Nanobody variants against primosomal replication protein N

A tryptophan, the only one in the chain, sits on a strand of primosomal replication protein N from Alcaligenaceae. The site around it mixes hydrophobic and polar side chains and extends to neighboring loops and the C-terminal tail.

Target sequence: MNHLRFQGWVVSVNPLRYSPAGVAVCEIVLQHDSTVQQASLPRQLSFEVDAIAMGDTAVLLSSLEIGQFIDIHGFIAPLRKSSSRLILHIQSFQTPNAAPNVLV

Starting nanobody: EVQLLESGGGEVQPGGSLRLSCAASGFTVSDYVMSWYRQAPGKQREWVSTIFLSGLTLYAESVKGRFTISRDNAKNTLYLQMSSLRAEDTAVYYCAKFDPDASQDPTVPSSWGQGTLVTVKP

Backbone model:
């Protein structure tokens, strides 16, 4: 089982590109800020994570704006075979609101 | 009670500088994601800048290189240093507090200030 839900703000969006097989690919960086419980103590987290999407999800991801918040479902995997660097694979995402309080 | 009080707005010539302040009470500024927004007459409120708990900052493309968001934890205050001001920067500027842990929509600020008017003369 390798299922992950993750939330963050878009820090950067790389231009949409295509693999040699013609599959759309989009790479982004997300900033994550949260408070979690670890060993019954609160721990503040604030970090960046690299993420990637492929296919139709990549096309949708490529239209995101810097500063936009997203909620994703995906999995974690090595950047490449035998790599110790892990990357977040986005299978689907939601954008709850692009402009907070626009119509307050 | 949570309060955000903006100040430092006023009239300025093109190319001028202003520093906006957002004095916070009822919470610690460094514990939350904090942002500046602005609303020009007849337009929707737009995002300007955000500072994260780590100190990472993000800027809207229209202000990048000209505006700097910062915070002073001793004064519990958020700042927006604005330079190279242009007529299109004329707006009411709002300070906003986000709670990214809420099970609610995290793109809706948990608190807004009342705003401070910045006018850049044409």
């Amino acid at each position: 089982m390798n299922h992950l839900r993750f939330q963050g703000w878009v820090v950067s969006v790389n231009p949409l590109r295509y693999s040699p097989a013609g599959v759309a690919v989009c790479e982004i960086v997300l900033q994550h800020d949260s408070t979690v419980q670890q060993a019954s103590l609160p721990r503040q987290l604030s970090f960046e994570v690299d993420a990637i999407a492929m296919g139709d999800t990549a096309v949708l991801l490529s239209s995101l704006e810097i500063g936009q918040f997203i909620d994703i479902h995906g999995f974690i995997a090595p950047l490449r075979k035998s790599s110790s660097r892990l990357i977040l694979h986005i299978q689907s995402f939601q954008t709850p609101n692009a402009a907070p309080n626009v119509l307050v | 009670e949570v309060q955000l009080l903006e100040s430092g707005g006023g009239e300025v010539q093109p190319g001028g500088s202003l520093r906006l302040s957002c004095a916070a009470s009822g919470f610690t500024v460094s514990d939350y994601v904090m942002s500046w927004y602005r609303q020009a007459p007849g337009k929707q409120r737009e995002w300007v800048s955000t500072i994260f708990l780590s100190g990472l900052t993000l800027y809207a493309e229209s202000v990048k290189g000209r505006f700097t968001i910062s915070r002073d934890n001793a004064k519990n205050t958020l700042y927006l240093q604005m330079s190279s001001l242009r007529a299109e920067d004329t707006a009411v500027y709002y300070c906003a507090k986000f709670d990214p842990d809420a099970s609610q929509d995290p793109t809706v600020p948990s608190s807004w200030g009342q705003g401070t008017l910045v006018t850049v003369k044409p």

Every structure and binding effect described here is computed, and none has been measured. Residues are numbered sequentially along each chain, without an antibody scheme, so the target's tryptophan is W9. Each round applies one or more mutations to the current lead, the best design so far, and compares the variant with it. The first lead is the starting nanobody, which the calculation cannot place on the target with confidence.

Round 1. S54G+P100A removes a hydroxyl-bearing side chain from the binder's CDR2 and a proline ring from its CDR3. Neither original residue has contacts that can be trusted. The pair underperforms in silico and is dropped. The variant also lacks a reliable pose, so no contacts explain the result.

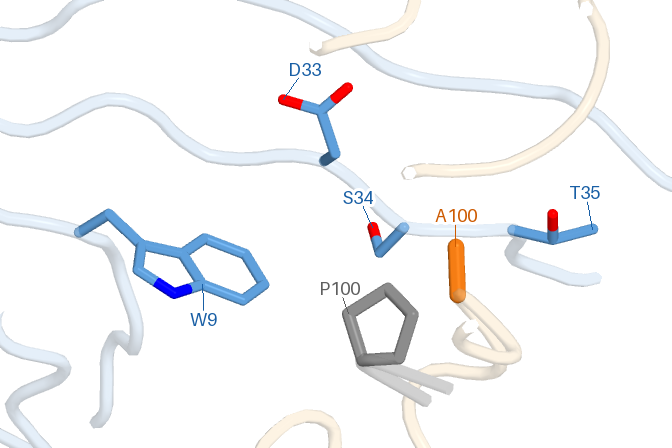
P100A is shown with target W9, D33, S34 and T35, with the old side chain in gray, the new one in orange and target residues in blue. Only one of the repeated predictions is pictured each time, with dashes for its possible hydrogen bonds; some don't hold up in repeat predictions, and the text doesn't count them.

Round 2. P106R replaces another CDR3 proline, whose contacts are equally uncertain, with a long, positively charged side chain. The mutation is predicted to boost binding, and this variant becomes the current lead. A confident pose appears, in which R106 hydrogen-bonds to the backbone of target D33 and rests against target S34 and F69. These contacts may help, as may freeing the loop from proline's restricted geometry.

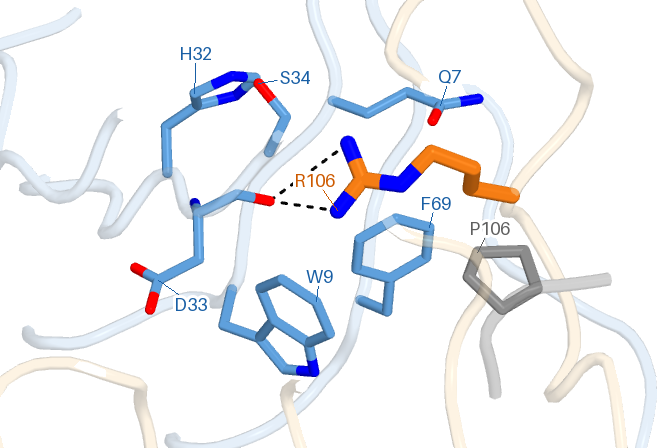
P106R is shown with target Q7, W9, H32, D33, S34 and F69.

Round 3. D31Y puts an aromatic ring in CDR1, where the aspartate hydrogen-bonds to target Q44. Predicted affinity is about the same, and D31 stays. The tyrosine only grazes Q44, which suggests that the hydrogen bond contributes little.

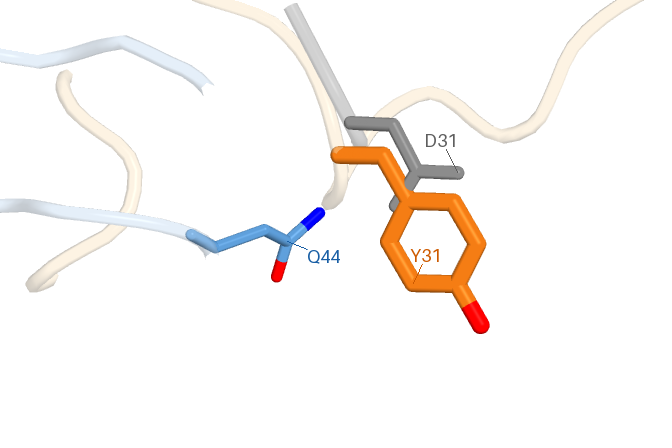
D31Y is shown beside target Q44.

Round 4. A102E adds an acid to CDR3 at an alanine whose backbone hydrogen-bonds to that of target T35. The calculation has no real preference, so the lead is unchanged. E102 makes only glancing contact with target T35 and V36, and the backbone bond appears dispensable in this pose.

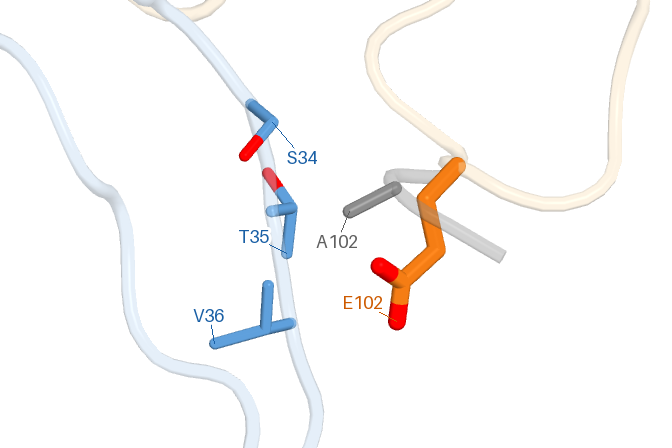
A102E is shown with target S34, T35 and V36.

Round 5. L53T shortens a CDR2 leucine that lies against target D33 and Q44 and also bonds to D33 through its backbone. Predicted affinity is lower, and the leucine is retained. The variant cannot be placed reliably. Threonine, being polar and branched close to the main chain, probably cannot cover the same surface.

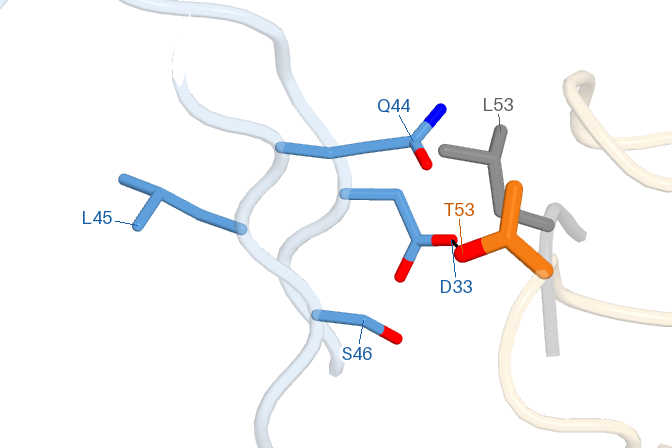
L53T is shown with target D33, Q44, L45 and S46.

Round 6. P109I changes a CDR3 proline that has no lasting contact with the target. The variant outperforms the current lead in silico, so P109I is carried forward with P106R. I109 has no lasting contact either, but the pose moves. Binder L53 now meets target S34, and binder P100 and V108 meet target F69. Meanwhile, binder P100 loses its backbone bond to target T35, and R106 leaves target D33 and F69. The benefit seems indirect, perhaps arising from a reshaped loop.

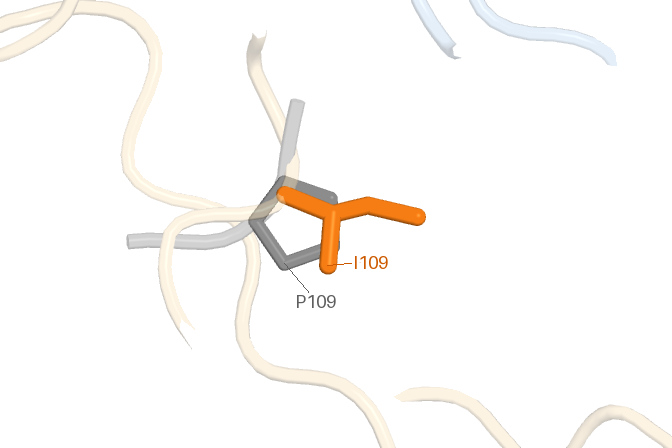
P109I is shown alone, with no target residue near enough to draw.

Round 7. F98R+D101T alters two CDR3 residues: a phenylalanine resting on target W9 and an aspartate with no consistent target partner. The calculation strongly disfavors the pair, which is discarded. No dependable pose remains. Trading an aromatic contact for a charged side chain is a plausible cause, although D101T could also disturb the loop.

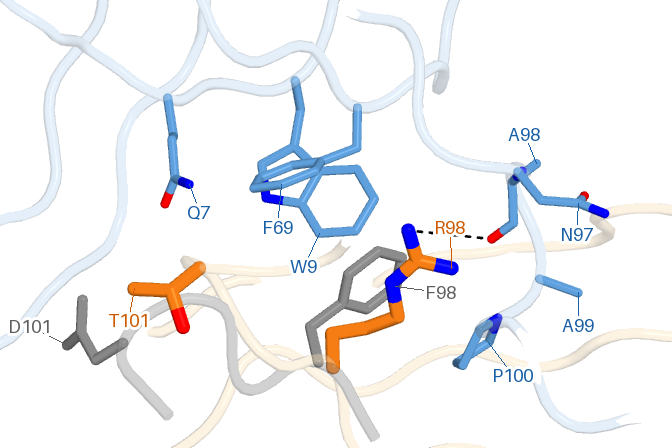
F98R+D101T is shown with target Q7, W9, F69, N97, A98, A99 and P100.

Round 8. D31N neutralizes the CDR1 aspartate, which has no stable target contact in the present pose. Predicted binding is essentially unchanged, and the mutation is not kept. N31 hydrogen-bonds to target Q44, and binder V108 picks up target A98. Added contacts need not add predicted affinity, perhaps because exposed polar groups bond just as well to water.

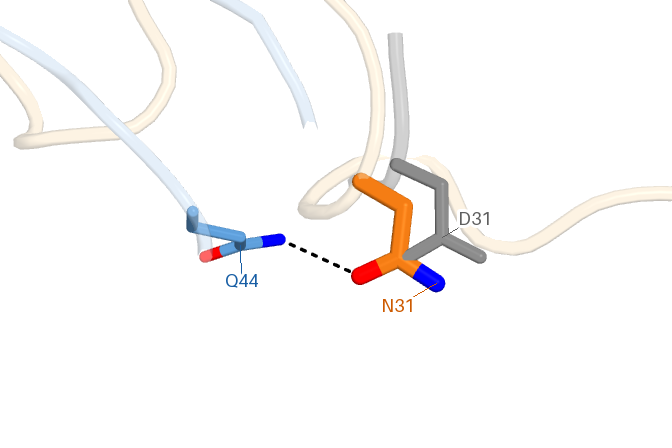
D31N is shown beside target Q44.

Round 9. R106G+V108I removes the CDR3 arginine side chain, now hydrogen-bonded to target Q94, and enlarges a valine touching target F69 and P96. The variant performs on a par with the lead in silico and does not replace it. G106 just brushes target P96 and N97. I108 keeps the valine's partners, reaches target A98 and pairs its backbone with that of N97. The mutations may offset each other, or position 106 may benefit mainly from not being proline.

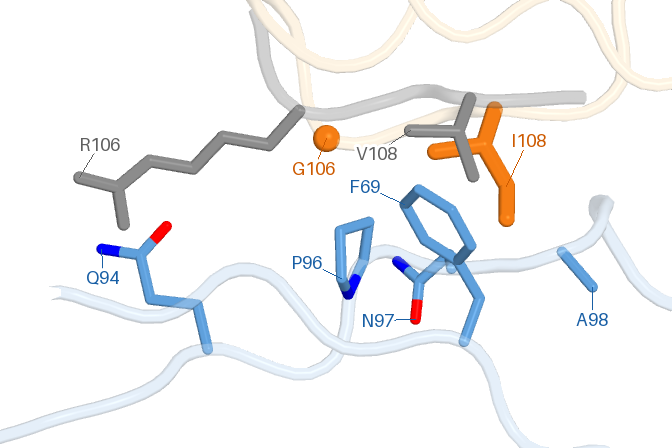
R106G+V108I is shown with target F69, Q94, P96, N97 and A98.

Round 10. L56E puts an acid in place of a CDR2 leucine that leans on target Q31. Predicted affinity holds level, and the lead keeps L56. The glutamate finds no regular partner, so the leucine's contact is probably peripheral.

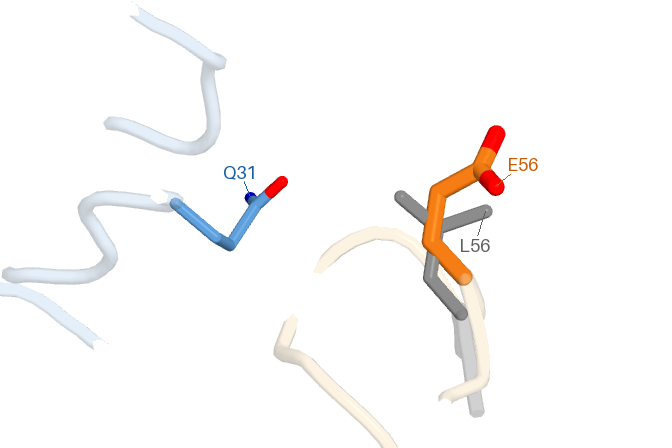
L56E is shown beside target Q31.

Round 11. L53R+S54L changes adjacent CDR2 residues. L53 touches target D33, S34 and Q44, with a backbone bond to D33, while S54 hydrogen-bonds to target S46. The pair is predicted to diminish binding sharply and is set aside. The nanobody no longer has a well-defined placement. Leucine lacks the serine's hydroxyl and arginine may crowd the target strands, but their effects cannot be separated.

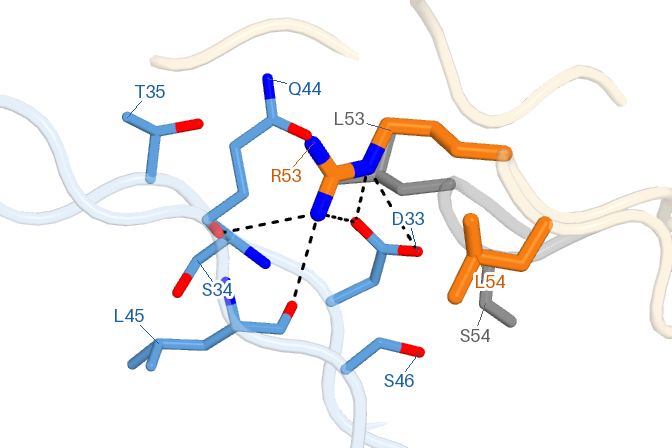
L53R+S54L is shown with target D33, S34, T35, Q44, L45 and S46.

Round 12. V108D introduces a charge where the CDR3 valine sits against target F69 and P96. The mutation is disfavored by the calculation, and V108 remains. In the altered pose, D108 only skims target N97, and binder I109 moves onto F69. A carboxylate probably suits this nonpolar patch poorly because it would have to shed water without gaining a polar partner.

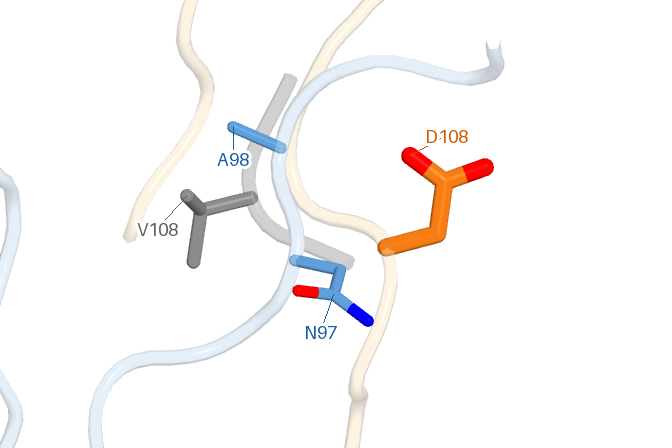
V108D is shown with target N97 and A98, with the old binder overlaid on the new pose.

Round 13. F98W+P100Q enlarges the CDR3 ring that contacts target W9 and replaces the proline lying on target F69. Predicted affinity is far higher, and both mutations enter the current lead. W98 spans target W9, F69 and A98, while Q100 lies against target S34 and hydrogen-bonds to the backbone of target T35. Binder D31, S54 and D105 gain hydrogen bonds to target Q44, S46 and R5, respectively. Binder L53 releases S34, and V108 releases target F69 and P96. The larger ring plausibly fills the hydrophobic patch while glutamine suits the polar strand, but neither can be credited alone.

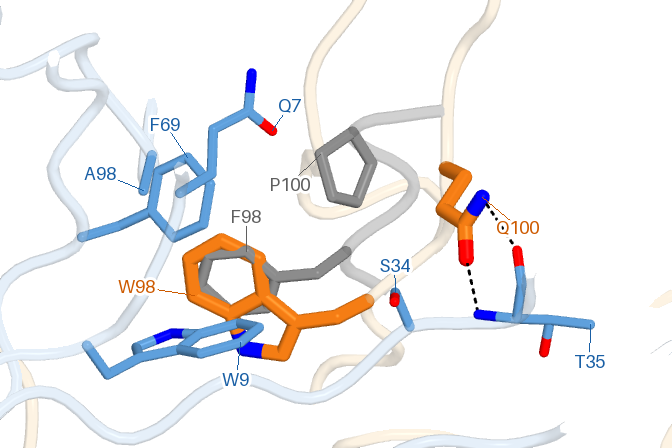
F98W+P100Q is shown with target Q7, W9, S34, T35, F69 and A98.

Round 14. Q100T+D105E shortens the glutamine at target S34 and T35 and lengthens a CDR3 aspartate. That aspartate forms a salt bridge with target R5 and bonds through its backbone to target R5 and Q7. This variant underperforms in silico and is dropped. T100 pairs its backbone with that of T35, but E105 hardly reaches R5 or Q7, and binder R106 leaves target P96. New contacts from binder A102 to target T35 and V36, and from binder T107 to Q7, apparently fail to compensate.

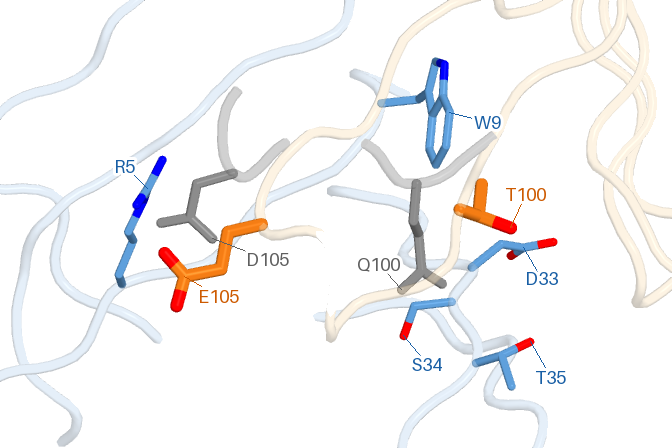
Q100T+D105E is shown with target R5, W9, D33, S34 and T35.

Round 15. F52I+S54K replaces a CDR2 ring that covers target W9, Q31 and D33, along with the serine whose backbone and side chain both bond to target S46. Predicted affinity is much lower, so the lead stands. No trustworthy pose emerges. Losing the flat ring, putting a long lysine at a close polar contact, or both could be responsible.

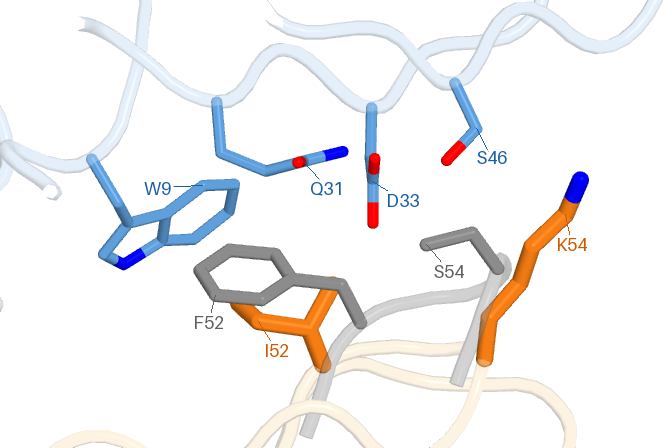
F52I+S54K is shown with target W9, Q31, D33 and S46.

Round 16. D105N removes the charge from the aspartate that bridges to target R5, while keeping its size. The mutation is predicted to diminish binding and is not adopted. N105 retains the backbone bonds to target R5 and Q7 but loses the salt bridge. Binder R106 gains a salt bridge to target D71 and a hydrogen bond to target Q94, yet also approaches the like-charged R5. The negative charge at 105 therefore appears to matter.

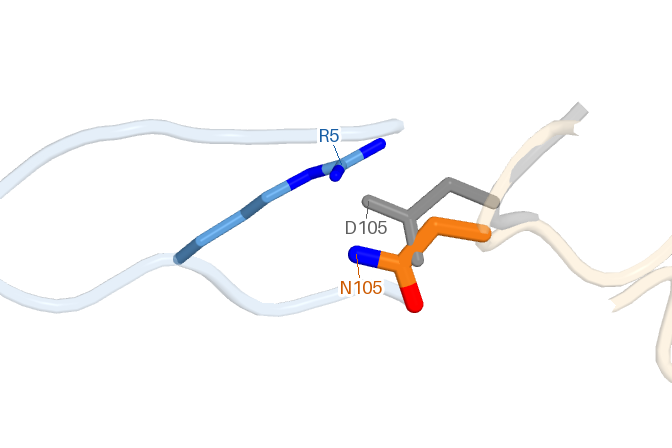
D105N is shown beside target R5.

Round 17. S54L+W98L substitutes leucine for both the CDR2 serine bonded to target S46 and the CDR3 tryptophan on target W9, F69 and A98. The pair is heavily disfavored by the calculation, and neither mutation is kept. The variant's placement is uncertain. Leucine offers neither a hydroxyl nor a broad ring, and either loss could contribute.

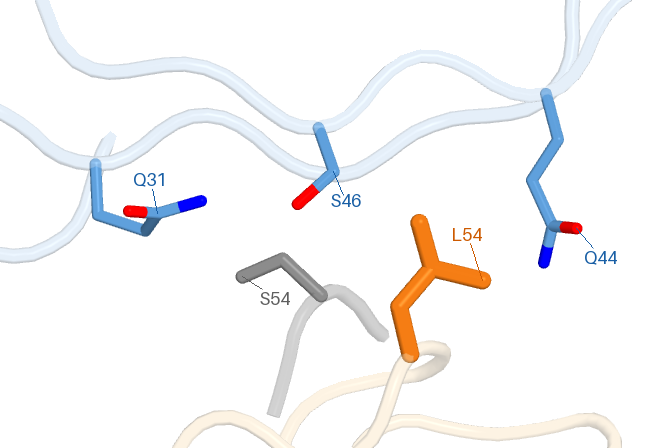
S54L is shown with target Q31, Q44 and S46.

Round 18. F52G+L56Y removes the CDR2 ring lying on target W9, Q31 and D33 and adds a ring at the leucine touching Q31. The variant underperforms by a wide margin in silico and is discarded. G52 scarcely meets D33, while Y56 stays on Q31. As the pose changes, binder L58 moves from target I66 to W9 and binder T107 gains a bond to target Q7. Binder D31 loses its bond to target Q44, and S54 loses its backbone bond to target S46. Since position 56 tolerates glutamate, the missing phenylalanine is the likelier cause, though it is not tested alone.

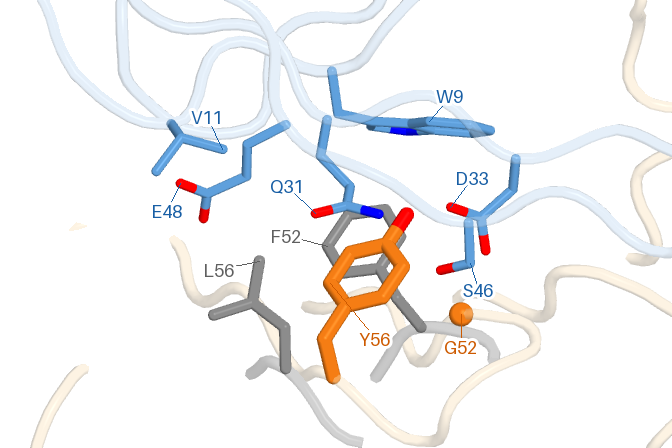
F52G+L56Y is shown with target W9, V11, Q31, D33, S46 and E48.

The best design overall is the lead from round 13, which carries F98W+P100Q+P106R+P109I, all in CDR3. Its predicted affinity is far higher than that of the start, and its interface is modelled with confidence.

Final nanobody: EVQLLESGGGEVQPGGSLRLSCAASGFTVSDYVMSWYRQAPGKQREWVSTIFLSGLTLYAESVKGRFTISRDNAKNTLYLQMSSLRAEDTAVYYCAKWDQDASQDRTVISSWGQGTLVTVKP

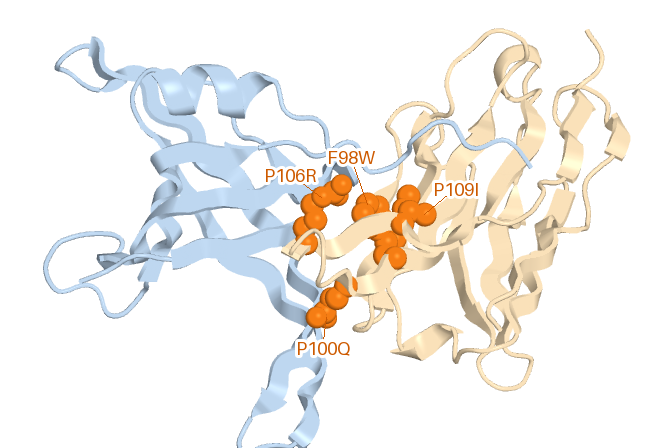
The whole final complex is shown with the target in pale blue, the binder in pale orange and the side chains that differ from the start as orange spheres.

The predictions favor a binder that sets aromatic side chains against target W9: phenylalanine at 52, and tryptophan at 98, which also reaches target F69 and A98. Around this core they favor leucine at 53, a small hydrogen-bonding serine at 54 facing target S46, glutamine at 100 beside target S34 and T35, and a short acid at 105 facing target R5. The evidence for 52, 54, 98 and 100 comes only from paired mutations. In the model, binder W47 and L58 extend the interface to target I66, and binder Y37 and W112 reach the target's tail, though none of these is varied.

The calculations tolerate the substitutions tried at binder positions 31, 56 and 102. They disfavor proline at 106 and 109, threonine at 53, aspartate at 108 and loss of the charge at 105. The largest predicted losses come from pairs of mutations that remove the ring at 52 or 98, or put a bulky side chain at 54.